The target is a transcription regulator PadR N-terminal domain-containing protein from Archaea.

Target sequence: MKTEESFLTNLTKLYVLVALHKSPKYGYELMSDFLKITGKNLSAGQVYPLLNSMRKNGLVDVSAAYEGYRERKVYSLTDEGRKLRETVLGQLRDLLDYGGVCLE

Starting binder: SKLTYDSMINILKFLALFHKGKEAKKKEKMIKELEEIIKSGAKSKKIRRKLRKMIKETEKELRASKDNKKARLFFAAMLGVLLIFEEENQ

Modelled complex:
């Protein structure tokens, strides 16, 4: 039972949903962007198992792409992944509405 | 979709990820304080006073963050959670 790991996985899952909404991305881009945005490291051991789990659950697609001579996997959201992202955005909107923007 | 306190806390933690240094530490501390209030419930005068203090501080920070979109999102969401909790525990 790993409550801390489960929590970190949930935050990383949310990050992936948001990041892949902007554009398809390579795994290394997800890691490098996370470091740039948060100042924290997202390791390959964290991100690739999560991406595989999200792929198996139908939230993410993977395809081959080439950077020069290297074949790399590029990740993108499925329709179900976009729907999950919209659910999270709806929850955020509900909180913002309840918090009120009337405070100036 | 249905808001639970777990999902609301996750949203706050996610929004806090987009801050660095002193600002990130402040927001993480506020989330921890909120988690403690939620676990305790609003049954004591001490907890209800702490809740009101957090609401006032969050409102102050929201006003001060008007031009800072990331901070505005965090403090508006934090205020939302605090007000929901206050309403449910009157």
């Amino acid at each position: 039972m790993k409550t801390e790991e489960s929590f970190l996985t949930n935050l990383t899952k949310l990050y992936v949903l948001v990041a892949l909404h902007k554009s398809p991305k390579y795994g290394y881009e997800l890691m490098s962007d996370f470091l740039k945005i948060t100042g924290k490291n997202l390791s390959a051991g964290q991100v690739y198992p999560l991406l595989n789990s999200m792929r198996k659950n139908g939230l993410v697609d993977v395809s081959a792409a080439y950077e020069g001579y290297r074949e790399r996997k590029v990740y993108s959201l499925t329709d179900e992944g976009r729907k999950l992202r919209e659910t999270v955005l709806g929850q955020l909107r509900d909180l913002l509405d309840y918090g009120g923007v009337c405070l100036e | 979709s249905k808001l639970t306190y777990d999902s609301m806390i996750n949203i706050l933690k996610f929004l806090a990820l987009f801050h660095k240094g002193k600002e990130a530490k402040k927001k993480e501390k506020m989330i921890k304080e909120l988690e403690e209030i939620i676990k305790s419930g609003a049954k004591s005068k001490k907890i209800r006073r702490k809740l009101r203090k957090m609401i006032k501080e969050t409102e102050k920070e929201l006003r001060a963050s008007k031009d800072n979109k990331k901070a505005r999102l965090f403090f508006a969401a934090m205020l939302g959670v605090l007000l929901i909790f206050e309403e449910e525990n009157q």

All structures and binding effects here were computed rather than measured, and may be mistaken.

## Trial 1: A76Y

A76, in the binder's helix 4, lightly brushed target L95, L96 and G99. A76Y was predicted to be a poorer binder than the current lead, the starting design. Tyrosine only grazed L96 and G99, suggesting that its bulk found no useful pocket there.

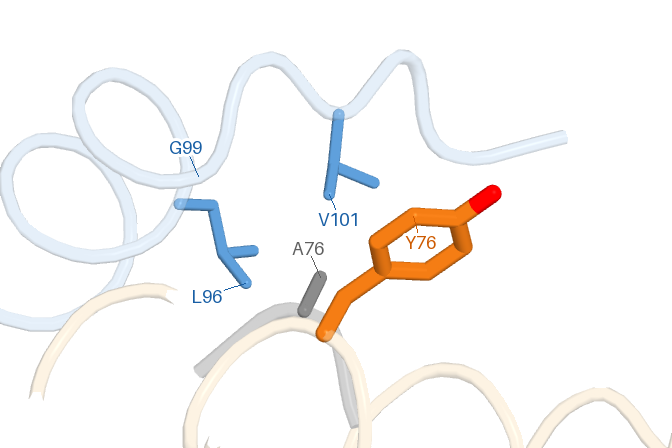
A76Y near target L96, G99 and V101, with the old side chain gray, the new one orange and target residues blue. Only one of the repeated predictions is pictured each time, with dashes for its possible hydrogen bonds; the text goes by what most predictions agree on, which may be fewer bonds.

## Trial 2: L3F+I84W

Binder L3, in the N-terminal loop, lay against target Q91 and L95, and I84, in helix 4, against target Y98. The L3F+I84W variant was predicted to bind about as well as the current lead, and was not kept. F3 added target D94 and W84 still met Y98, while contacts elsewhere came and went. Aromatic rings seemed tolerated, though opposing effects could have cancelled.

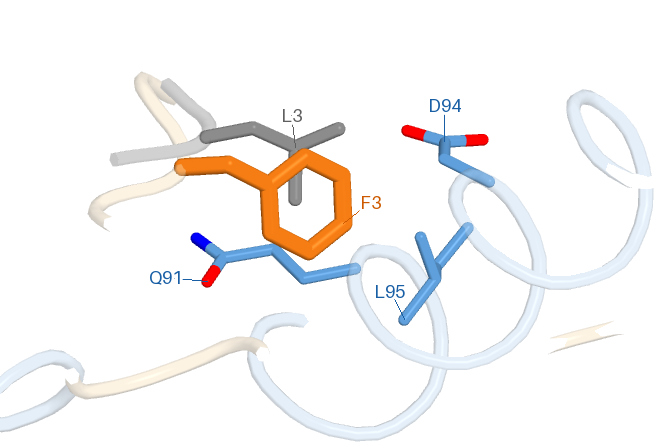
L3F with target Q91, D94 and L95.

## Trial 3: F14I

F14, in the binder's helix 1, rested on target L14, Y15 and V18. For F14I, the predicted verdict was a large loss. No reliable binding arrangement emerged. Isoleucine is hydrophobic too, so the patch probably needed the reach and flat face of the ring.

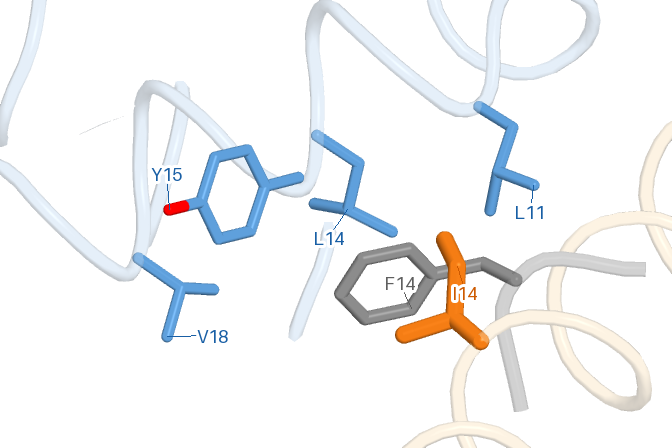
F14I with target L11, L14, Y15 and V18.

## Trial 4: L17D+I84R

Binder L17, in helix 1, skimmed target F34, I37, T38 and K40, while I84 leaned on target Y98. L17D+I84R was expected to be a far poorer binder than the current lead. The complex could not be modelled with confidence. Both mutations put charge against largely nonpolar surfaces, where shedding water is costly, and either could have been responsible.

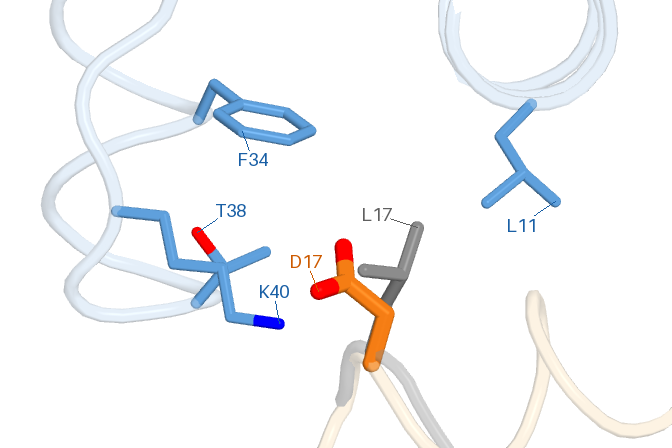
L17D, laid onto the earlier design's pose, with target L11, F34, T38 and K40.

## Trial 5: G80F

G80, in the binder's helix 4, made slight contact with target L95, Y98 and G99. The G80F variant was predicted to bind much worse. It had no dependable placement on the target. Glycine lets helices approach closely, and a large hydrophobic ring may have disrupted that fit.

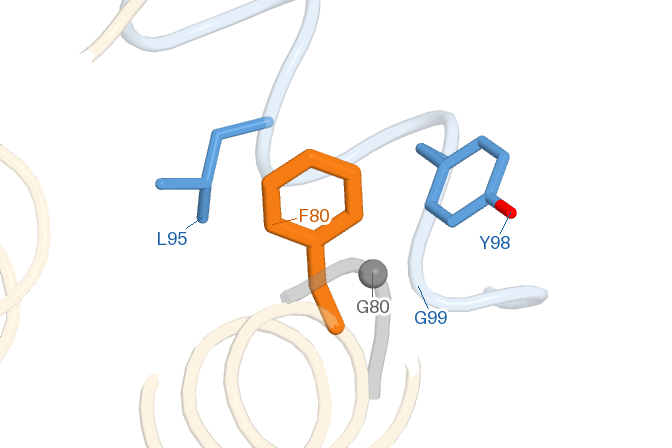
G80F with target L95, Y98 and G99.

## Trial 6: R63M

Binder R63, in helix 3, just reached target L103. The prediction for R63M was a loss. Methionine held no steady target contact. Binder E59, L62 and L79 all lost L103, while L62 and A76 picked up target V101. The target's tail apparently shifted, though the contacts did not show why.

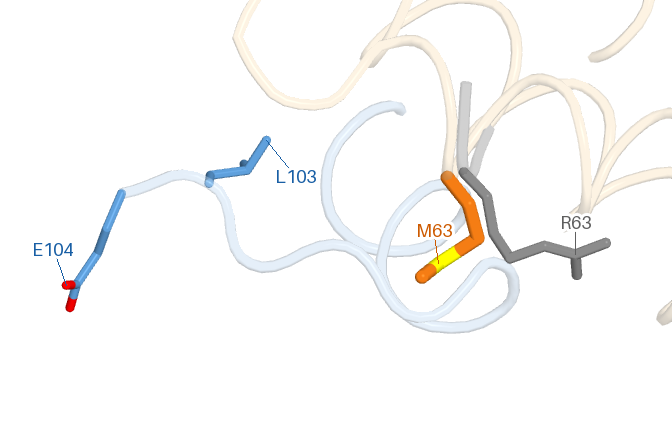
R63M near target L103 and E104.

## Trial 7: F14V

This trial returned to binder F14 and its seat on target L14, Y15 and V18. F14V was modelled as a far weaker binder than the current lead. As with isoleucine, no trustworthy complex was found, supporting the idea that a short, branched side chain could not cover this patch.

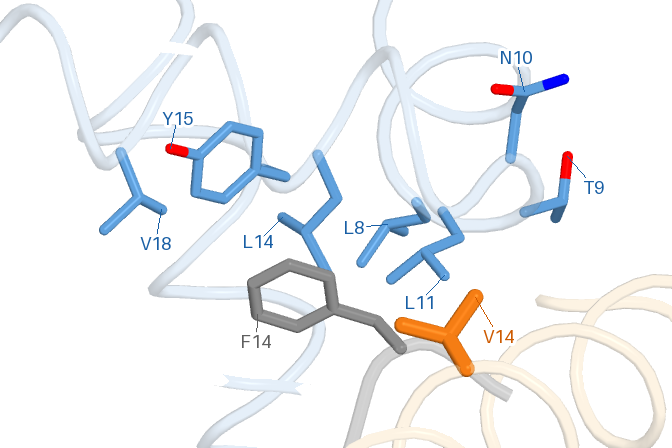
F14V with target residues including L11, L14, Y15 and V18.

## Trial 8: F14Y

Tyrosine added a hydroxyl to the binder ring that lay on target L14, Y15 and V18. The F14Y variant was predicted to bind worse. It did stay docked, touching target L11, L14 and Y15, but it lost V18, and the binder also traded target L103 for V101. The ring apparently preserved the arrangement, while the polar tip suited this hydrophobic site less well.

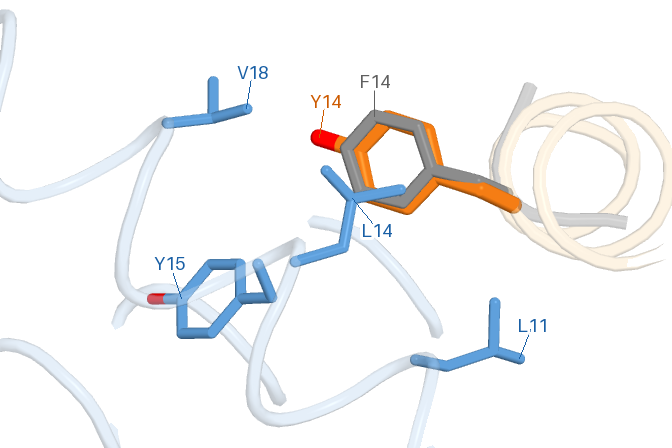
F14Y with target L11, L14, Y15 and V18.

## Trial 9: G80W

Tryptophan replaced binder G80, which sat just within reach of target L95, Y98 and G99. The computed verdict on G80W was a large loss. No convincing docked structure resulted. Together with G80F, this suggested too little room for a bulky hydrophobic ring.

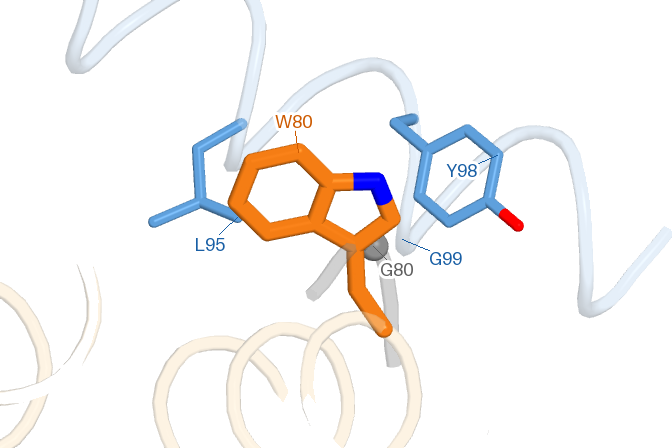
G80W with target L95, Y98 and G99.

## Trial 10: L73V

Binder L73, in helix 4, pressed against target L96. L73V was predicted to be a better binder and became the current lead. Valine kept the L96 contact. Farther away, binder T4 gained a hydrogen bond to target E5 and binder N10 settled against target L8 and N10, although binder K20 lost its hydrogen bond to the target K36 backbone. The shorter side chain may have let the binder reseat itself.

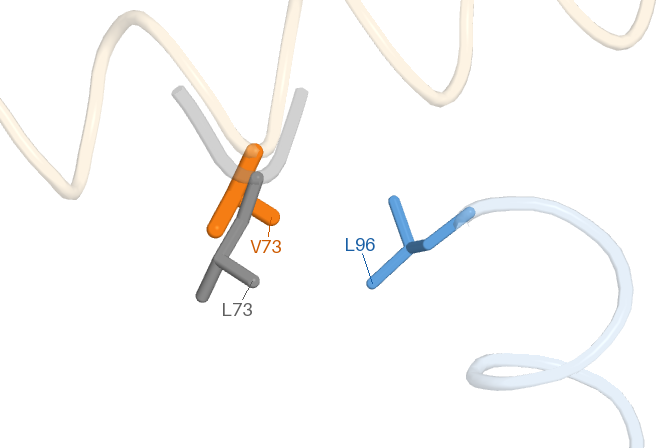
L73V with target L96.

## Trial 11: N10D+E87S

Binder N10, in helix 1, hydrogen-bonded to the backbone of target L8 and L11 and touched target L8, T9 and N10. Binder E87, in helix 4, hydrogen-bonded to target Y98. The N10D+E87S variant was expected to bind worse than the current lead.

D10 formed a salt bridge with target K2 in place of its backbone bonds, and S87 had no lasting contact. Aspartate lacks asparagine's hydrogen-bond donor, and serine is much shorter than glutamate, so either mutation could have contributed.

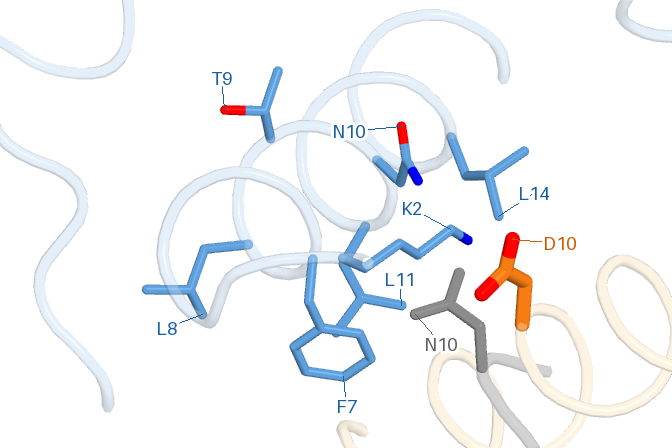
N10D with target residues including K2, L8, T9, N10 and L11.

## Trial 12: F18S

F18, in the binder's helix 1, covered target I37. F18S was predicted to be a loss. Serine hardly reached I37, and binder L3 also lost target L95. A small polar residue probably left this hydrophobic side chain too exposed.

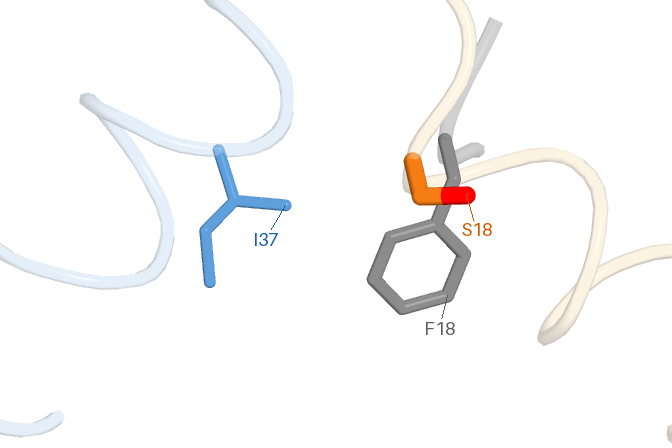
F18S with target I37.

## Trial 13: A76G

Binder A76 sat lightly against target L95, L96 and G99. A76G was modelled as a better binder and became the current lead, retaining L73V. Glycine grazed the same residues and also target V101. Binder K2 gained a backbone hydrogen bond to target Q91 and binder L15 met target L92, while the bonds from binder T4 to target E5 and binder N10 to target L11 disappeared. Given the tyrosine result, a close approach seemed more useful here than added bulk.

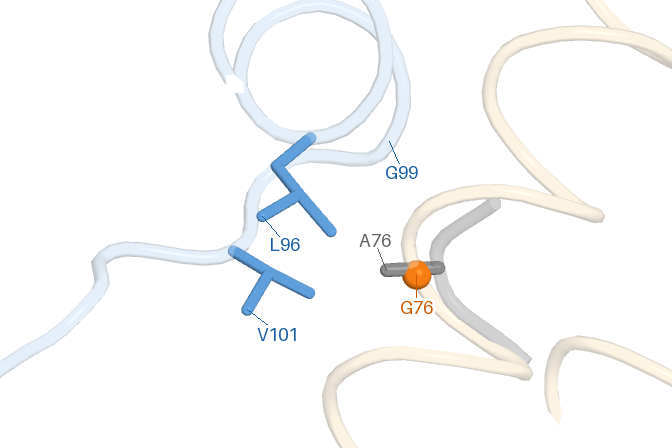
A76G near target L96, G99 and V101.

## Trial 14: S7A+R72A

Binder S7, in helix 1, had no steady target contact, while R72, in helix 4, hydrogen-bonded to the backbone of target C102. The S7A+R72A variant was predicted to bind much worse than the current lead. A7 packed against target L8, but A72 only brushed target V101. Losing arginine's hold on the target's tail was a plausible cause, though this trial could not separate the mutations.

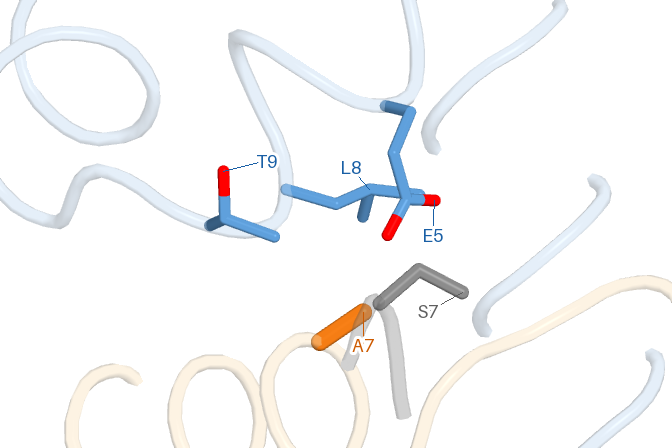
S7A with target E5, L8 and T9.

## Trial 15: S7A+I47T

S7A was now paired with a mutation in the binder's helix 3, where I47, like S7, made no consistent target contact. The predicted verdict was a gain, and S7A+I47T joined L73V+A76G in the current lead.

A7 again met target L8, a suitable partner for its methyl group, and T47 still had no steady contact. Binder T4 and N10 recovered their hydrogen bonds to target E5 and L11, while binder K2 lost its bond to target Q91. Neither mutation was tested alone, so the credit remained unassigned, but the result pointed toward R72A as the liability in trial 14.

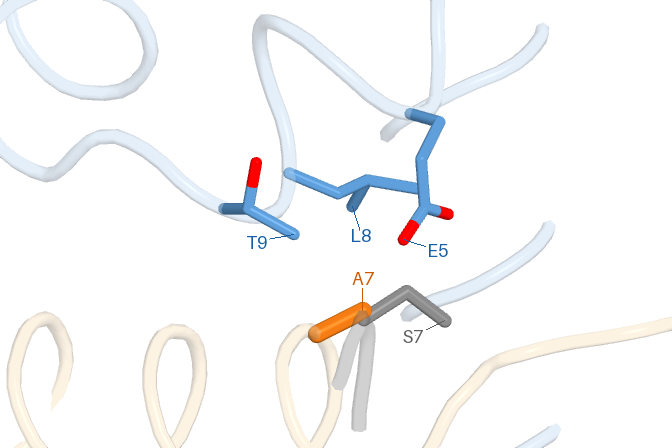
S7A, from the S7A+I47T variant, with target E5, L8 and T9.

## Trial 16: I11W+I84L

Binder I11, in helix 1, touched target L8 and L95, and I84 rested on target Y98. I11W+I84L was expected to be a poorer binder than the current lead. W11 kept L8 and reached target L14, V88, L89 and L92, but left L95; L84 stayed on Y98. Binder T4 lost its bond to target E5, and binder L3 lost target L8. Tryptophan may have displaced the N-terminal segment, though I84L could also have contributed.

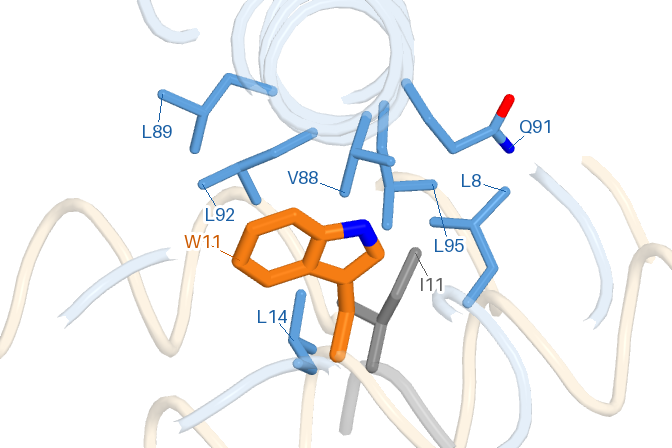
I11W with target L8, L14, V88, L89, Q91, L92 and L95.

## Trial 17: G80H+E87M

In the binder's helix 4, G80 skirted target L95, Y98 and G99, and E87 hydrogen-bonded to target Y98. The G80H+E87M variant was predicted to bind worse. H80 packed against L95 and Y98 and hydrogen-bonded to the L95 backbone, so this smaller, polar ring could be accommodated. However, binder A77 lost target L95, binder L79 lost target G99, and M87 made no stable contact. Local crowding, the missing Y98 bond, or both could have explained the result.

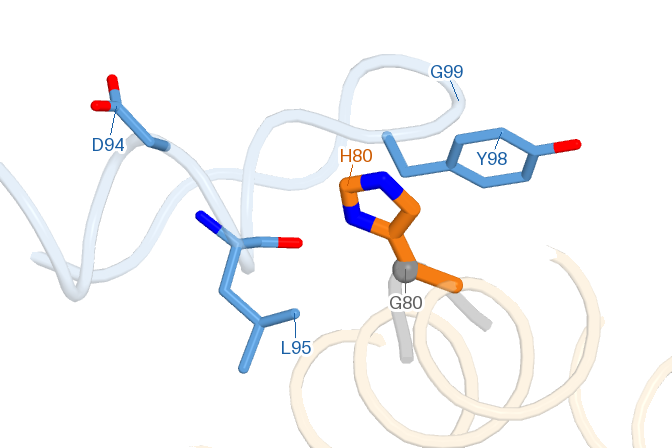
G80H with target D94, L95, Y98 and G99.

## What the predictions favor

The best design came from trial 15 and carried S7A+I47T+L73V+A76G. It was predicted to bind far better than the starting design, with a confidently modelled interface.

Final binder: SKLTYDAMINILKFLALFHKGKEAKKKEKMIKELEEIIKSGAKSKKTRRKLRKMIKETEKELRASKDNKKARVFFGAMLGVLLIFEEENQ

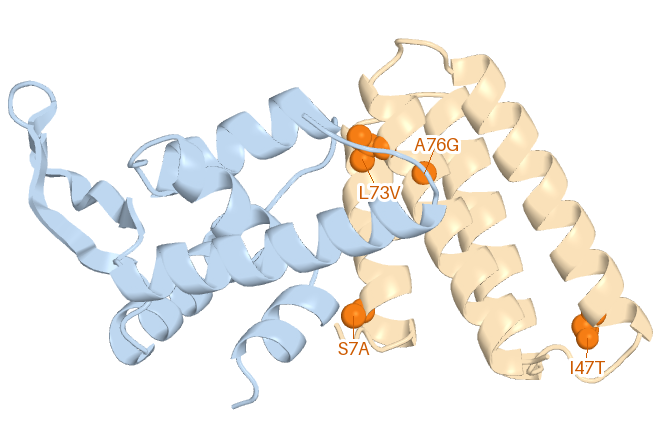
The final complex, with the target pale blue, the binder pale orange and side chains that differ from the start as orange spheres.

Along the binder's helix 1, the predictions favored phenylalanine at position 14, against target L11, L14, Y15 and V18. Branched replacements fared much worse, and even tyrosine fell short. Binder F18 on target I37 was preferred to serine. Binder A7, I11 and L17 completed the hydrophobic face, contacting target L8, L95, F34 and T38 between them.

Along helix 4, the predictions favored small residues facing target L95 to G99: valine at binder position 73 and glycine at 76 and 80. Binder A77 and V81 met target L95, and L83 and I84 met target Y98.

The polar contacts that appeared worth retaining were binder N10 to the target L8 and L11 backbone and binder E87 to target Y98. Binder R72 also seemed worth keeping, although its backbone bond was not evident in the final model. All three were changed only in paired mutations. The final model also linked binder T4 to target E5, binder K20 to the target K36 backbone and binder E28 to target K40, none of them tested directly.

The predictions argued against large aromatic rings at binder positions 76 and 80 and, less certainly, against tryptophan at 11 or charges at 17 and 84 together. Overall, they favored a close-fitting hydrophobic face with polar bonds at its edges, and a side chain that reached more of the target was no guarantee of a gain.